The target was a GNAT family N-acetyltransferase from Siphonobacter.

Target sequence: MLPVFLIQTIPAQETYSLRHQVLWPDRPLASVKLTDDEQGLHYGAFYEGQLIGVISVFAETSDRFRFRKFAVDASWQGRGVGSALLMEVIAQVRTKKARILWCDARLTARSFYERFGMQMEGEVFYKSEVAYAKYRLEMTSL

Starting minibinder sequence: SRNFYEDLLKRDPREVIRRQKAAFAQMYRRARRDGDPLGMRLAVMTFEDWLPNFRRDVEEYRRRQRRQ

Computed backbone of the complex, before any changes:
């Protein structure tokens, strides 16, 4: 039985449209590209071939990972797509023996990340007048 | 662009629930094979959070269709 939506690795270039539409719609498309995209691992969520969510994962050290550009299509937000993407990222970095997984994300997403065991850390900061915080998951031995 | 989520709401909700339950069960079994208790809990939690929201979305969609 096929799942309702599929999580697959994708090239960085396939993330750009959804990064743009969801995160920075008022900026040039080129502005959503990251200098380290070629070293990243990128996931897409697909419903019947349509890309409905993206997340990108980067190693900072052998045991410290960051995800960025976590975006879910507006009509699919709050419907499990983001949760499935983050679960895939957690599973992937665990196979790489990650100690830390972290992100910068909007303060309004705090309850979502806390349900995944990520804790807000440090001071609130602002990007374009939007409040952000760092969220951190400590990957402990099982 | 096109709202593909609404297309999902047009399907038989029992079939959609079966497919999602199977998908999260597969995630759970993978986490168990990998010795990952957090992944196991998250698979269960995510399905249990999703289900009532999906049922609400179906009820709201069907109500809108009847009101016309």
């Amino acid at each position: 039985m096929l799942p309702v939506f599929l999580i697959q690795t994708i090239p960085a270039q396939e993330t750009y449209s959804l990064r743009h539409q969801v995160l920075w719609p008022d900026r040039p498309l080129a502005s959503v590209k990251l200098t380290d995209d070629e070293q990243g691992l990128h996931y897409g969520a697909f419903y019947e071939g349509q890309l409905i969510g993206v997340i990108s994962v980067f190693a900072e050290t052998s045991d410290r990972f960051r995800f960025r550009k976590f975006a879910v299509d507006a009509s699919w937000q709050g419907r499990g797509v983001g949760s499935a993407l983050l679960m895939e990222v957690i599973a992937q970095v665990r196979t790489k023996k990650a100690r830390i997984l972290w992100c910068d994300a909007r303060l309004t997403a705090r309850s979502f990340y806390e349900r995944f065991g990520m804790q807000m850390e440090g001071e609130v900061f602002y990007k374009s007048e939007v409040a952000y915080a760092k969220y951190r998951l400590e990957m402990t031995s099982l | 662009s096109r709202n593909f989520y609404e297309d999902l709401l047009k399907r038989d909700p029992r079939e959609v629930i079966r497919r999602q339950k199977a998908a999260f069960a597969q995630m759970y079994r993978r986490a168990r094979r990998d010795g990952d208790p957090l992944g196991m809990r998250l698979a269960v939690m995510t399905f249990e959070d999703w289900l009532p929201n999906f049922r609400r979305d179906v009820e709201e969609y069907r109500r809108r269709q009847r009101r016309q």

All structures and effects on binding were computed rather than measured, with each outcome resting on how a predicted interface was judged.

Step 1 made the mutation Phe4→His in the starting design, which served as the first reference. Phe4, in the binder's first helix, lay against the target's Tyr47 and Gln50. The result was a large predicted loss, and the reference stayed as it was. The variant could not be placed on the target with confidence, so its contacts were unknown. Histidine is smaller and more polar than phenylalanine, and probably made a poor substitute for its hydrophobic ring.

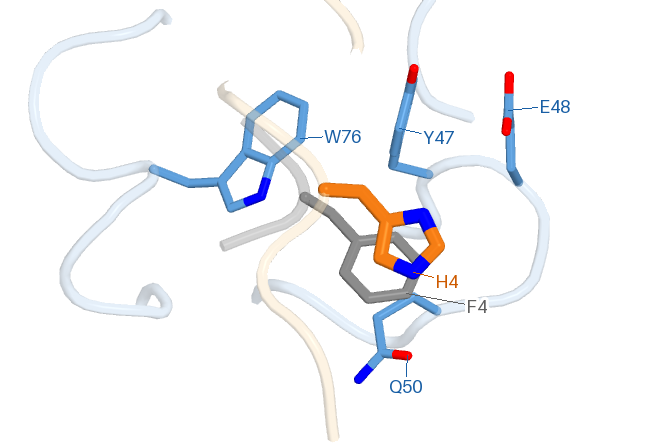
Phe4→His near target Tyr47, Glu48, Gln50 and Trp76, with the old side chain in gray, the new one in orange and target residues in blue. These views use one predicted model apiece and draw its polar contacts as dashes; the description keeps to bonds found in a majority of the models.

Step 2 changed the same ring beside target Tyr47 and Gln50, this time with Phe4→Tyr. This was predicted to be harmful and was dropped. Tyr4 hydrogen-bonded to target Gln50 and rested on Gln50 and Trp76 but not Tyr47. Elsewhere, binder Tyr5 reached target Ser75, while binder Gln20 lost its hydrogen bond to the backbone of target Val4. Accommodating the hydroxyl may have cost more than its new bond repaid.

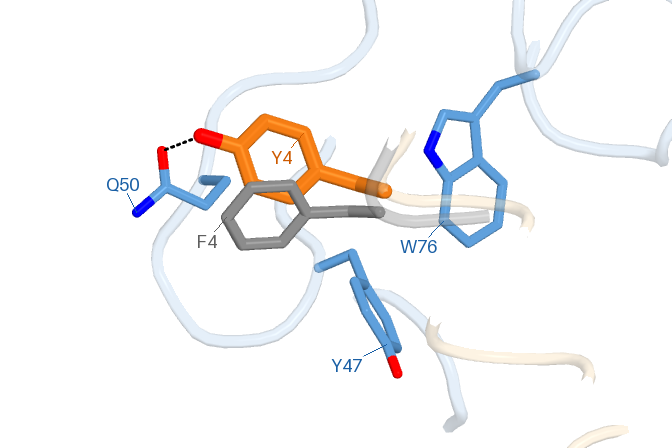
Phe4→Tyr with target Tyr47, Gln50 and Trp76.

Step 3 introduced Asn3→Asp in the loop before the first helix, where the asparagine hydrogen-bonded to target Ser75. It gave a predicted gain and became the reference. Asp3 only grazed Ser75. Binder Asp7 gained a hydrogen bond to target Tyr47, and binder Phe4 moved from Tyr47 to target Trp76. The bond from binder Gln20 to the target Val4 backbone disappeared, as did the contact of binder Leu42 with target Met87. These mixed changes did not clearly explain the gain.

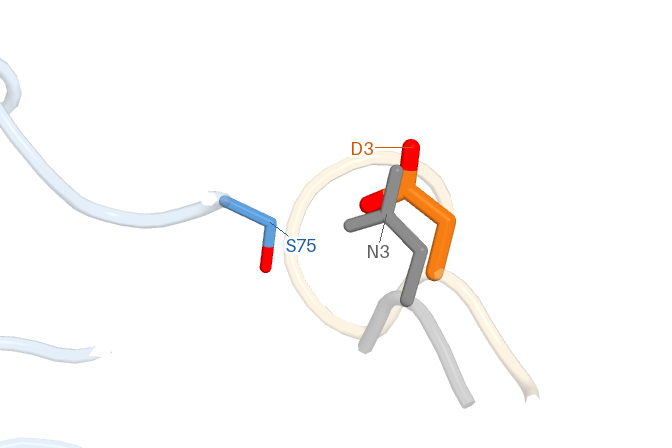
Asn3→Asp beside target Ser75.

Step 4 combined Leu8→Ala and Arg19→His. Leu8, in the first helix, sat against target Val4, Tyr47 and Trp76. Arg19, in the second, lay along target Met1 and Val4 and hydrogen-bonded to the backbone of Leu2 and Pro3. A large predicted loss ruled the pair out, and no reliable complex emerged. Alanine lacks leucine's bulk and histidine lacks arginine's reach, so either mutation could have been responsible.

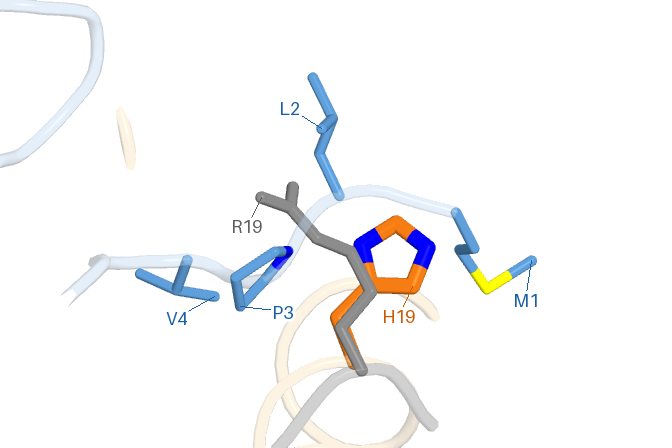
Arg19→His with target Met1, Leu2, Pro3 and Val4.

Step 5 paired Phe24→Tyr in the second helix with Asp49→Asn in the third. Phe24 touched target Met87, and Asp49 formed a salt bridge with target Arg115. Together the mutations were predicted to be very harmful, and neither was kept. The binding arrangement became uncertain. A hydroxyl in a nonpolar spot and the removal of a charge facing arginine were both plausible causes, which this step could not separate.

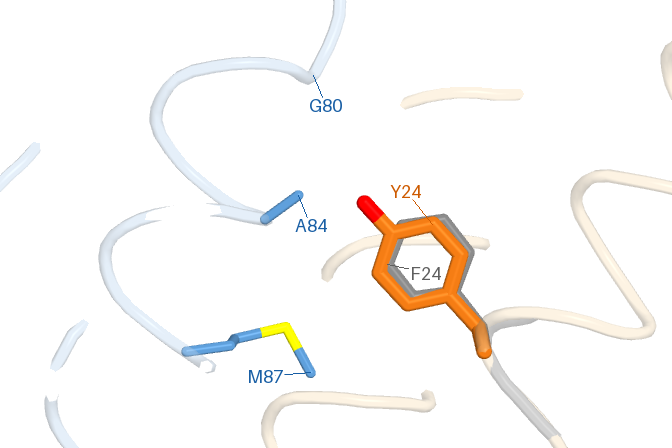
Phe24→Tyr, overlaid on the earlier design's pose, with target Gly80, Ala84 and Met87.

Step 6 tested Leu38→Phe near the start of the third helix, where leucine contacted target Leu137. The predicted loss was large, so leucine stayed. With no dependable placement of the binder, the cause could only be guessed: a broad, rigid ring may have fitted this spot less well than a branched aliphatic chain.

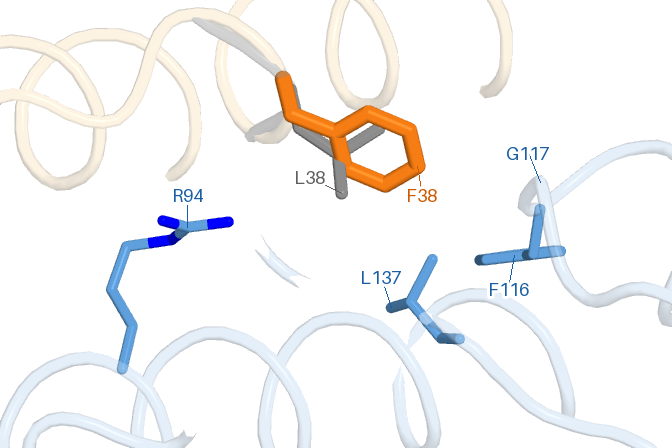
Leu38→Phe, overlaid on the earlier design's pose, with target Arg94, Phe116, Gly117 and Leu137.

Step 7 made Phe4→Trp, replacing a ring that now rested on target Gln50 and Trp76. It was predicted to be strongly harmful and was discarded. No trustworthy contacts could be read. Histidine, tyrosine and tryptophan had each fared worse than phenylalanine, which suggested that aromatic character was not enough and that the site preferred a nonpolar ring of this particular size.

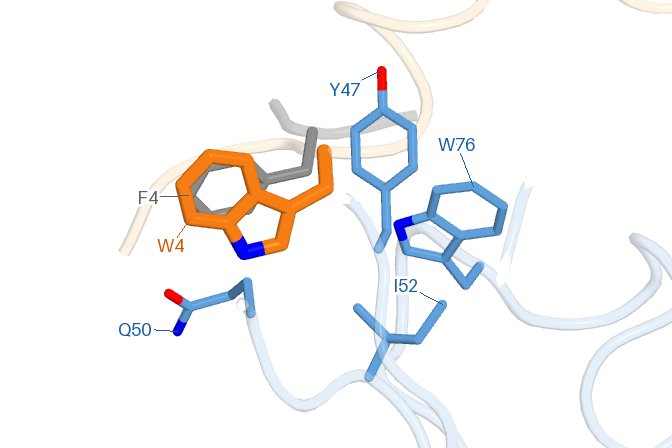
Phe4→Trp among target Tyr47, Gln50, Ile52 and Trp76.

Step 8 joined Met27→Lys in the second helix to Leu42→Thr in the third. Met27 leaned on target Met87, and Leu42 on target Phe116. The pair brought a large predicted loss and left the reference unchanged. The binder's position was unresolved. Both mutations put more polar groups opposite hydrophobic target residues, where shedding water would probably have been costly, though their separate effects were unknown.

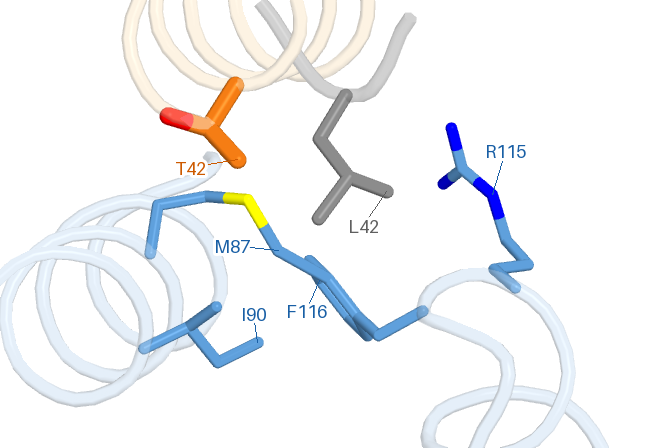
Leu42→Thr with target Met87, Ile90, Arg115 and Phe116.

Step 9 made Arg18→His and Ala22→Leu, a turn apart in the second helix. Arg18 lay against target Met1, which Ala22 only brushed. The combination was predicted to be very harmful and was set aside. Yet both new side chains contacted Met1, and binder Tyr5, Met27 and Leu42 gained contacts with target Ser75, Ala84 and Met87, respectively. The contacts did not explain the loss, a reminder that touching more of a target need not improve a design.

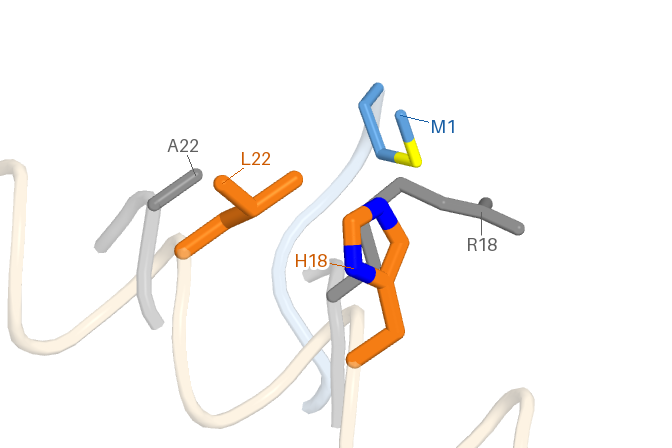
Arg18→His and Ala22→Leu around target Met1.

Step 10 tried Ala23→Leu in the second helix, where the alanine's methyl group met target Pro3. This was predicted to be helpful, and the design with Asp3 and Leu23 became the reference. Leucine kept Pro3 and extended to target Phe5. Binder Arg19 also settled against Pro3, binder Tyr5 reached target Ser75, and binder Phe4 shifted from target Trp76 back to Tyr47. The longer side chain probably covered hydrophobic surface that alanine had left open.

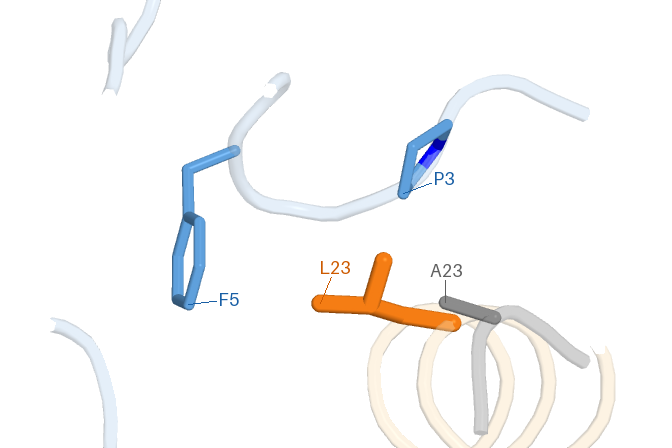
Ala23→Leu with target Pro3 and Phe5.

Step 11 repeated Leu38→Phe on the new reference, in which Leu38 still touched target Leu137. It again gave a predicted loss, though a less severe one, and was not kept. This time the ring could be located, against target Phe116, Leu137 and Leu142. Since it fared worse in both backgrounds, leucine's shape probably suited the site better, despite the ring's wider reach.

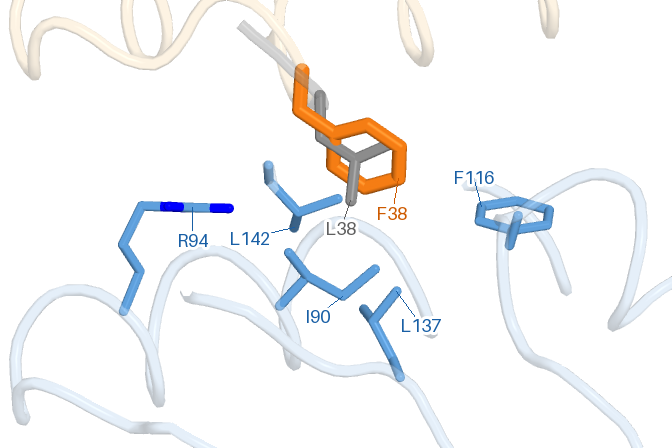
Leu38→Phe among target Ile90, Arg94, Phe116, Leu137 and Leu142.

Step 12 made Met27→Leu, at a position that now spanned target Ala84 and Met87. A predicted loss followed, and methionine was retained. Leu27 held on to Met87 but missed Ala84, and binder Arg30 lost contact with target Ala91. Both side chains are hydrophobic, so the difference probably lay in methionine's longer, unbranched and more adaptable shape.

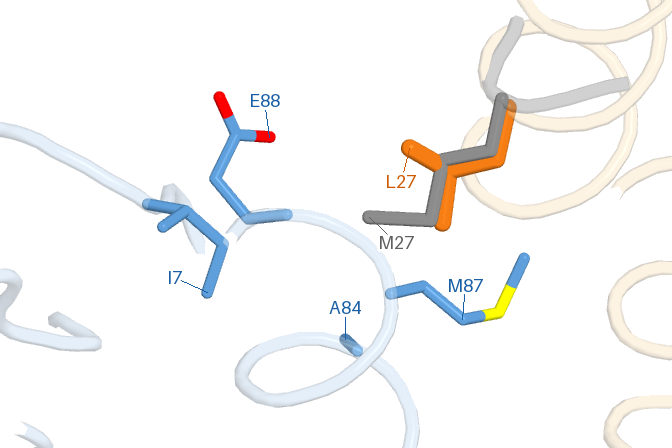
Met27→Leu with target Ile7, Ala84, Met87 and Glu88.

Step 13 introduced Asp57→Gln in the third helix, where aspartate formed a salt bridge with target Arg79. The mutation was predicted to be harmful and was rejected. Gln57 made only glancing contact with the arginine. Glutamine is polar but neutral, so the negative charge was the likely missing ingredient.

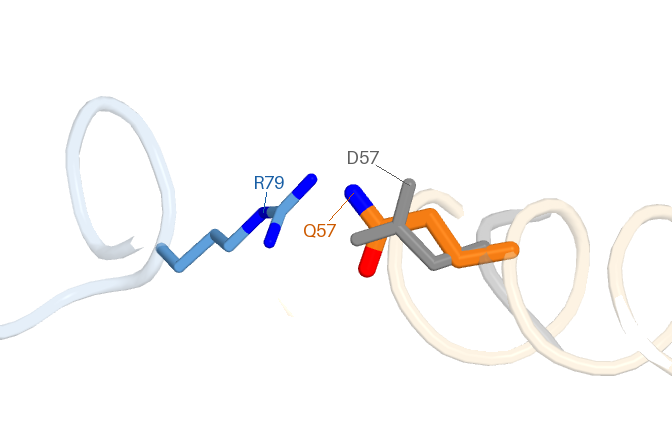
Asp57→Gln beside target Arg79.

Step 14 combined Arg11→Glu with Met27→Leu. Arg11, in the loop after the first helix, hydrogen-bonded to target Tyr47 and formed a salt bridge with target Glu48, while Met27 touched target Ala84 and Met87. The outcome was a predicted loss, so the reference stood. Glu11 kept the hydrogen bond but placed a negative charge near Glu48, and the contacts lost in step 12 were lost again. Repulsion may have contributed, but Met27→Leu had been unfavorable alone, so the cost of the charge reversal remained unclear.

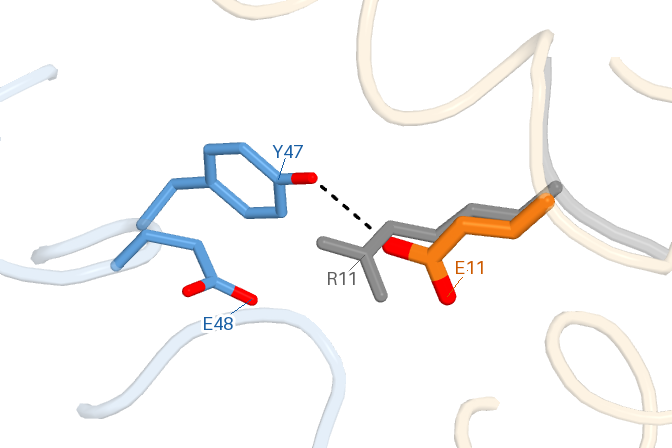
Arg11→Glu with target Tyr47 and Glu48.

Step 15 made Asp3→Asn, restoring the original residue where aspartate only skimmed target Ser75. This was predicted to be harmless but offered no gain, so Asp3 remained. Asn3 also scarcely met Ser75 and did not recover its earlier hydrogen bond. The benefit in step 3 therefore seemed to depend on the surrounding design more than on any fixed need for a charge here.

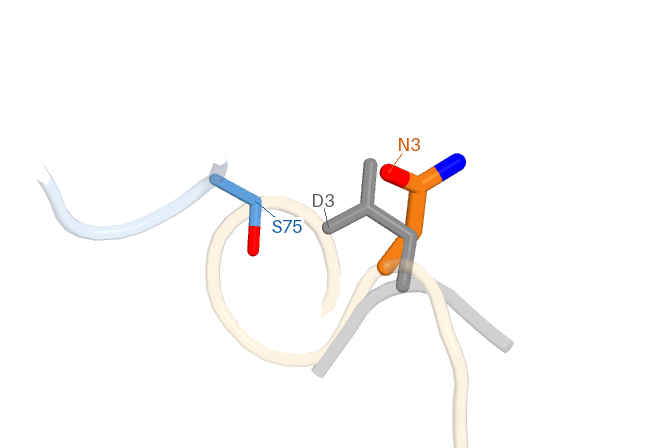
Asp3→Asn beside target Ser75.

Step 16 placed Tyr5→Asp and Leu8→Tyr in the first helix. Tyr5 lay across target Ser75, Trp76 and Arg79 and hydrogen-bonded to that arginine, while Leu8 nestled against target Val4, Tyr47 and Trp76. The pair was dropped after a large predicted loss. No convincing bound arrangement was found. Removing a broad ring at one position or crowding in a ring at the other could each have unseated the helix.

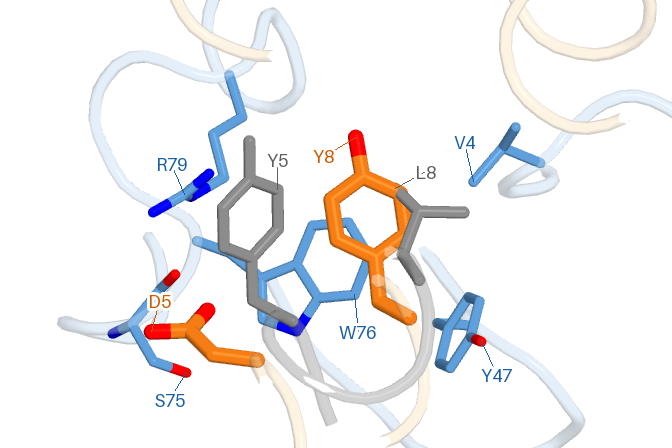
Tyr5→Asp and Leu8→Tyr with target Val4, Tyr47, Ser75, Trp76 and Arg79.

Step 17 made Gly39→Leu and Asn53→Gln in the third helix. Gly39 had no consistent contact with the target, and Asn53 hardly reached target Gly78. The pair produced a predicted gain and became the reference. Leu39 fitted against target Met87, Ile90 and Ala91, and Gln53 lay along target Arg79. Binder Met45 gained target Phe116, while binder Arg30 gave up Ala91. Leucine plausibly filled a hydrophobic gap, and both new residues generally favor helices more than those they replaced, but neither mutation was tested alone.

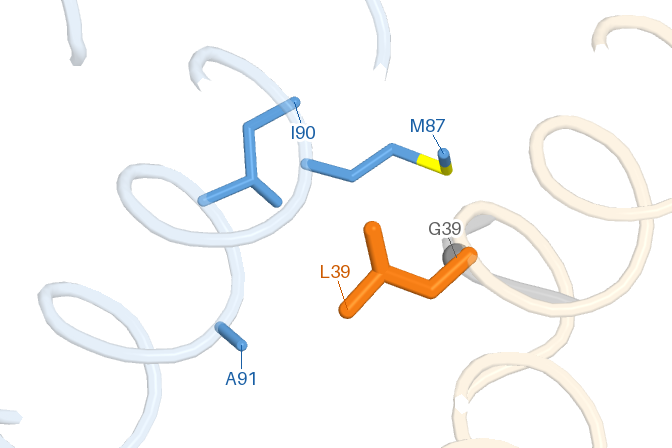
Gly39→Leu with target Met87, Ile90 and Ala91.

That design was the best overall. It carried Asn3→Asp, Ala23→Leu, Gly39→Leu and Asn53→Gln, had a confidently modelled interface, and showed a large predicted gain over the start.

Final sequence: SRDFYEDLLKRDPREVIRRQKALFAQMYRRARRDGDPLLMRLAVMTFEDWLPQFRRDVEEYRRRQRRQ

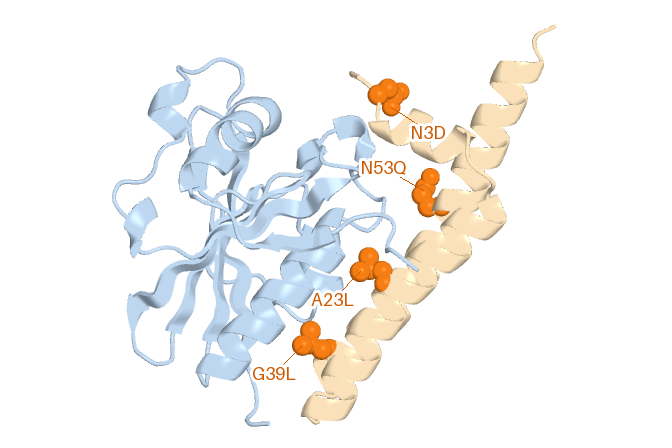
The whole final complex, with the target in pale blue, the binder in pale orange and the side chains that differ from the start as orange spheres.

The predictions favored a binder that covered three target regions with well-fitted, largely nonpolar side chains. Around target Tyr47 and Trp76, they preferred a plain phenyl ring at binder position 4, alongside Tyr5 and Leu8. At the target's N-terminus, they favored leucine over alanine at binder position 23 to reach target Phe5, with binder Arg19 bonding to the nearby backbone. Across target Met87, Phe116 and Leu137, they preferred flexible methionine at binder position 27 and leucine at 38. Binder Phe24, Leu39 and Leu42 completed that patch, although the evidence for them, as for Tyr5, Leu8 and Arg19, came only from paired mutations.

Around these patches, the predictions favored complementary charges, most clearly binder Asp57 opposite target Arg79. The best design also kept binder Arg11, Arg30, Asp36 and Asp49 paired with target Glu48, Glu88, Arg94 and Arg115, respectively. The changes to avoid were other aromatic rings at position 4, phenylalanine at 38, leucine at 27 and, less certainly, polar groups facing hydrophobic surface or the removal of other salt bridges. Added hydrophobic bulk fared best where a small residue had left nonpolar target surface within reach, as at positions 23 and 39, though the variant carrying Leu22 showed that new contacts alone were no guarantee.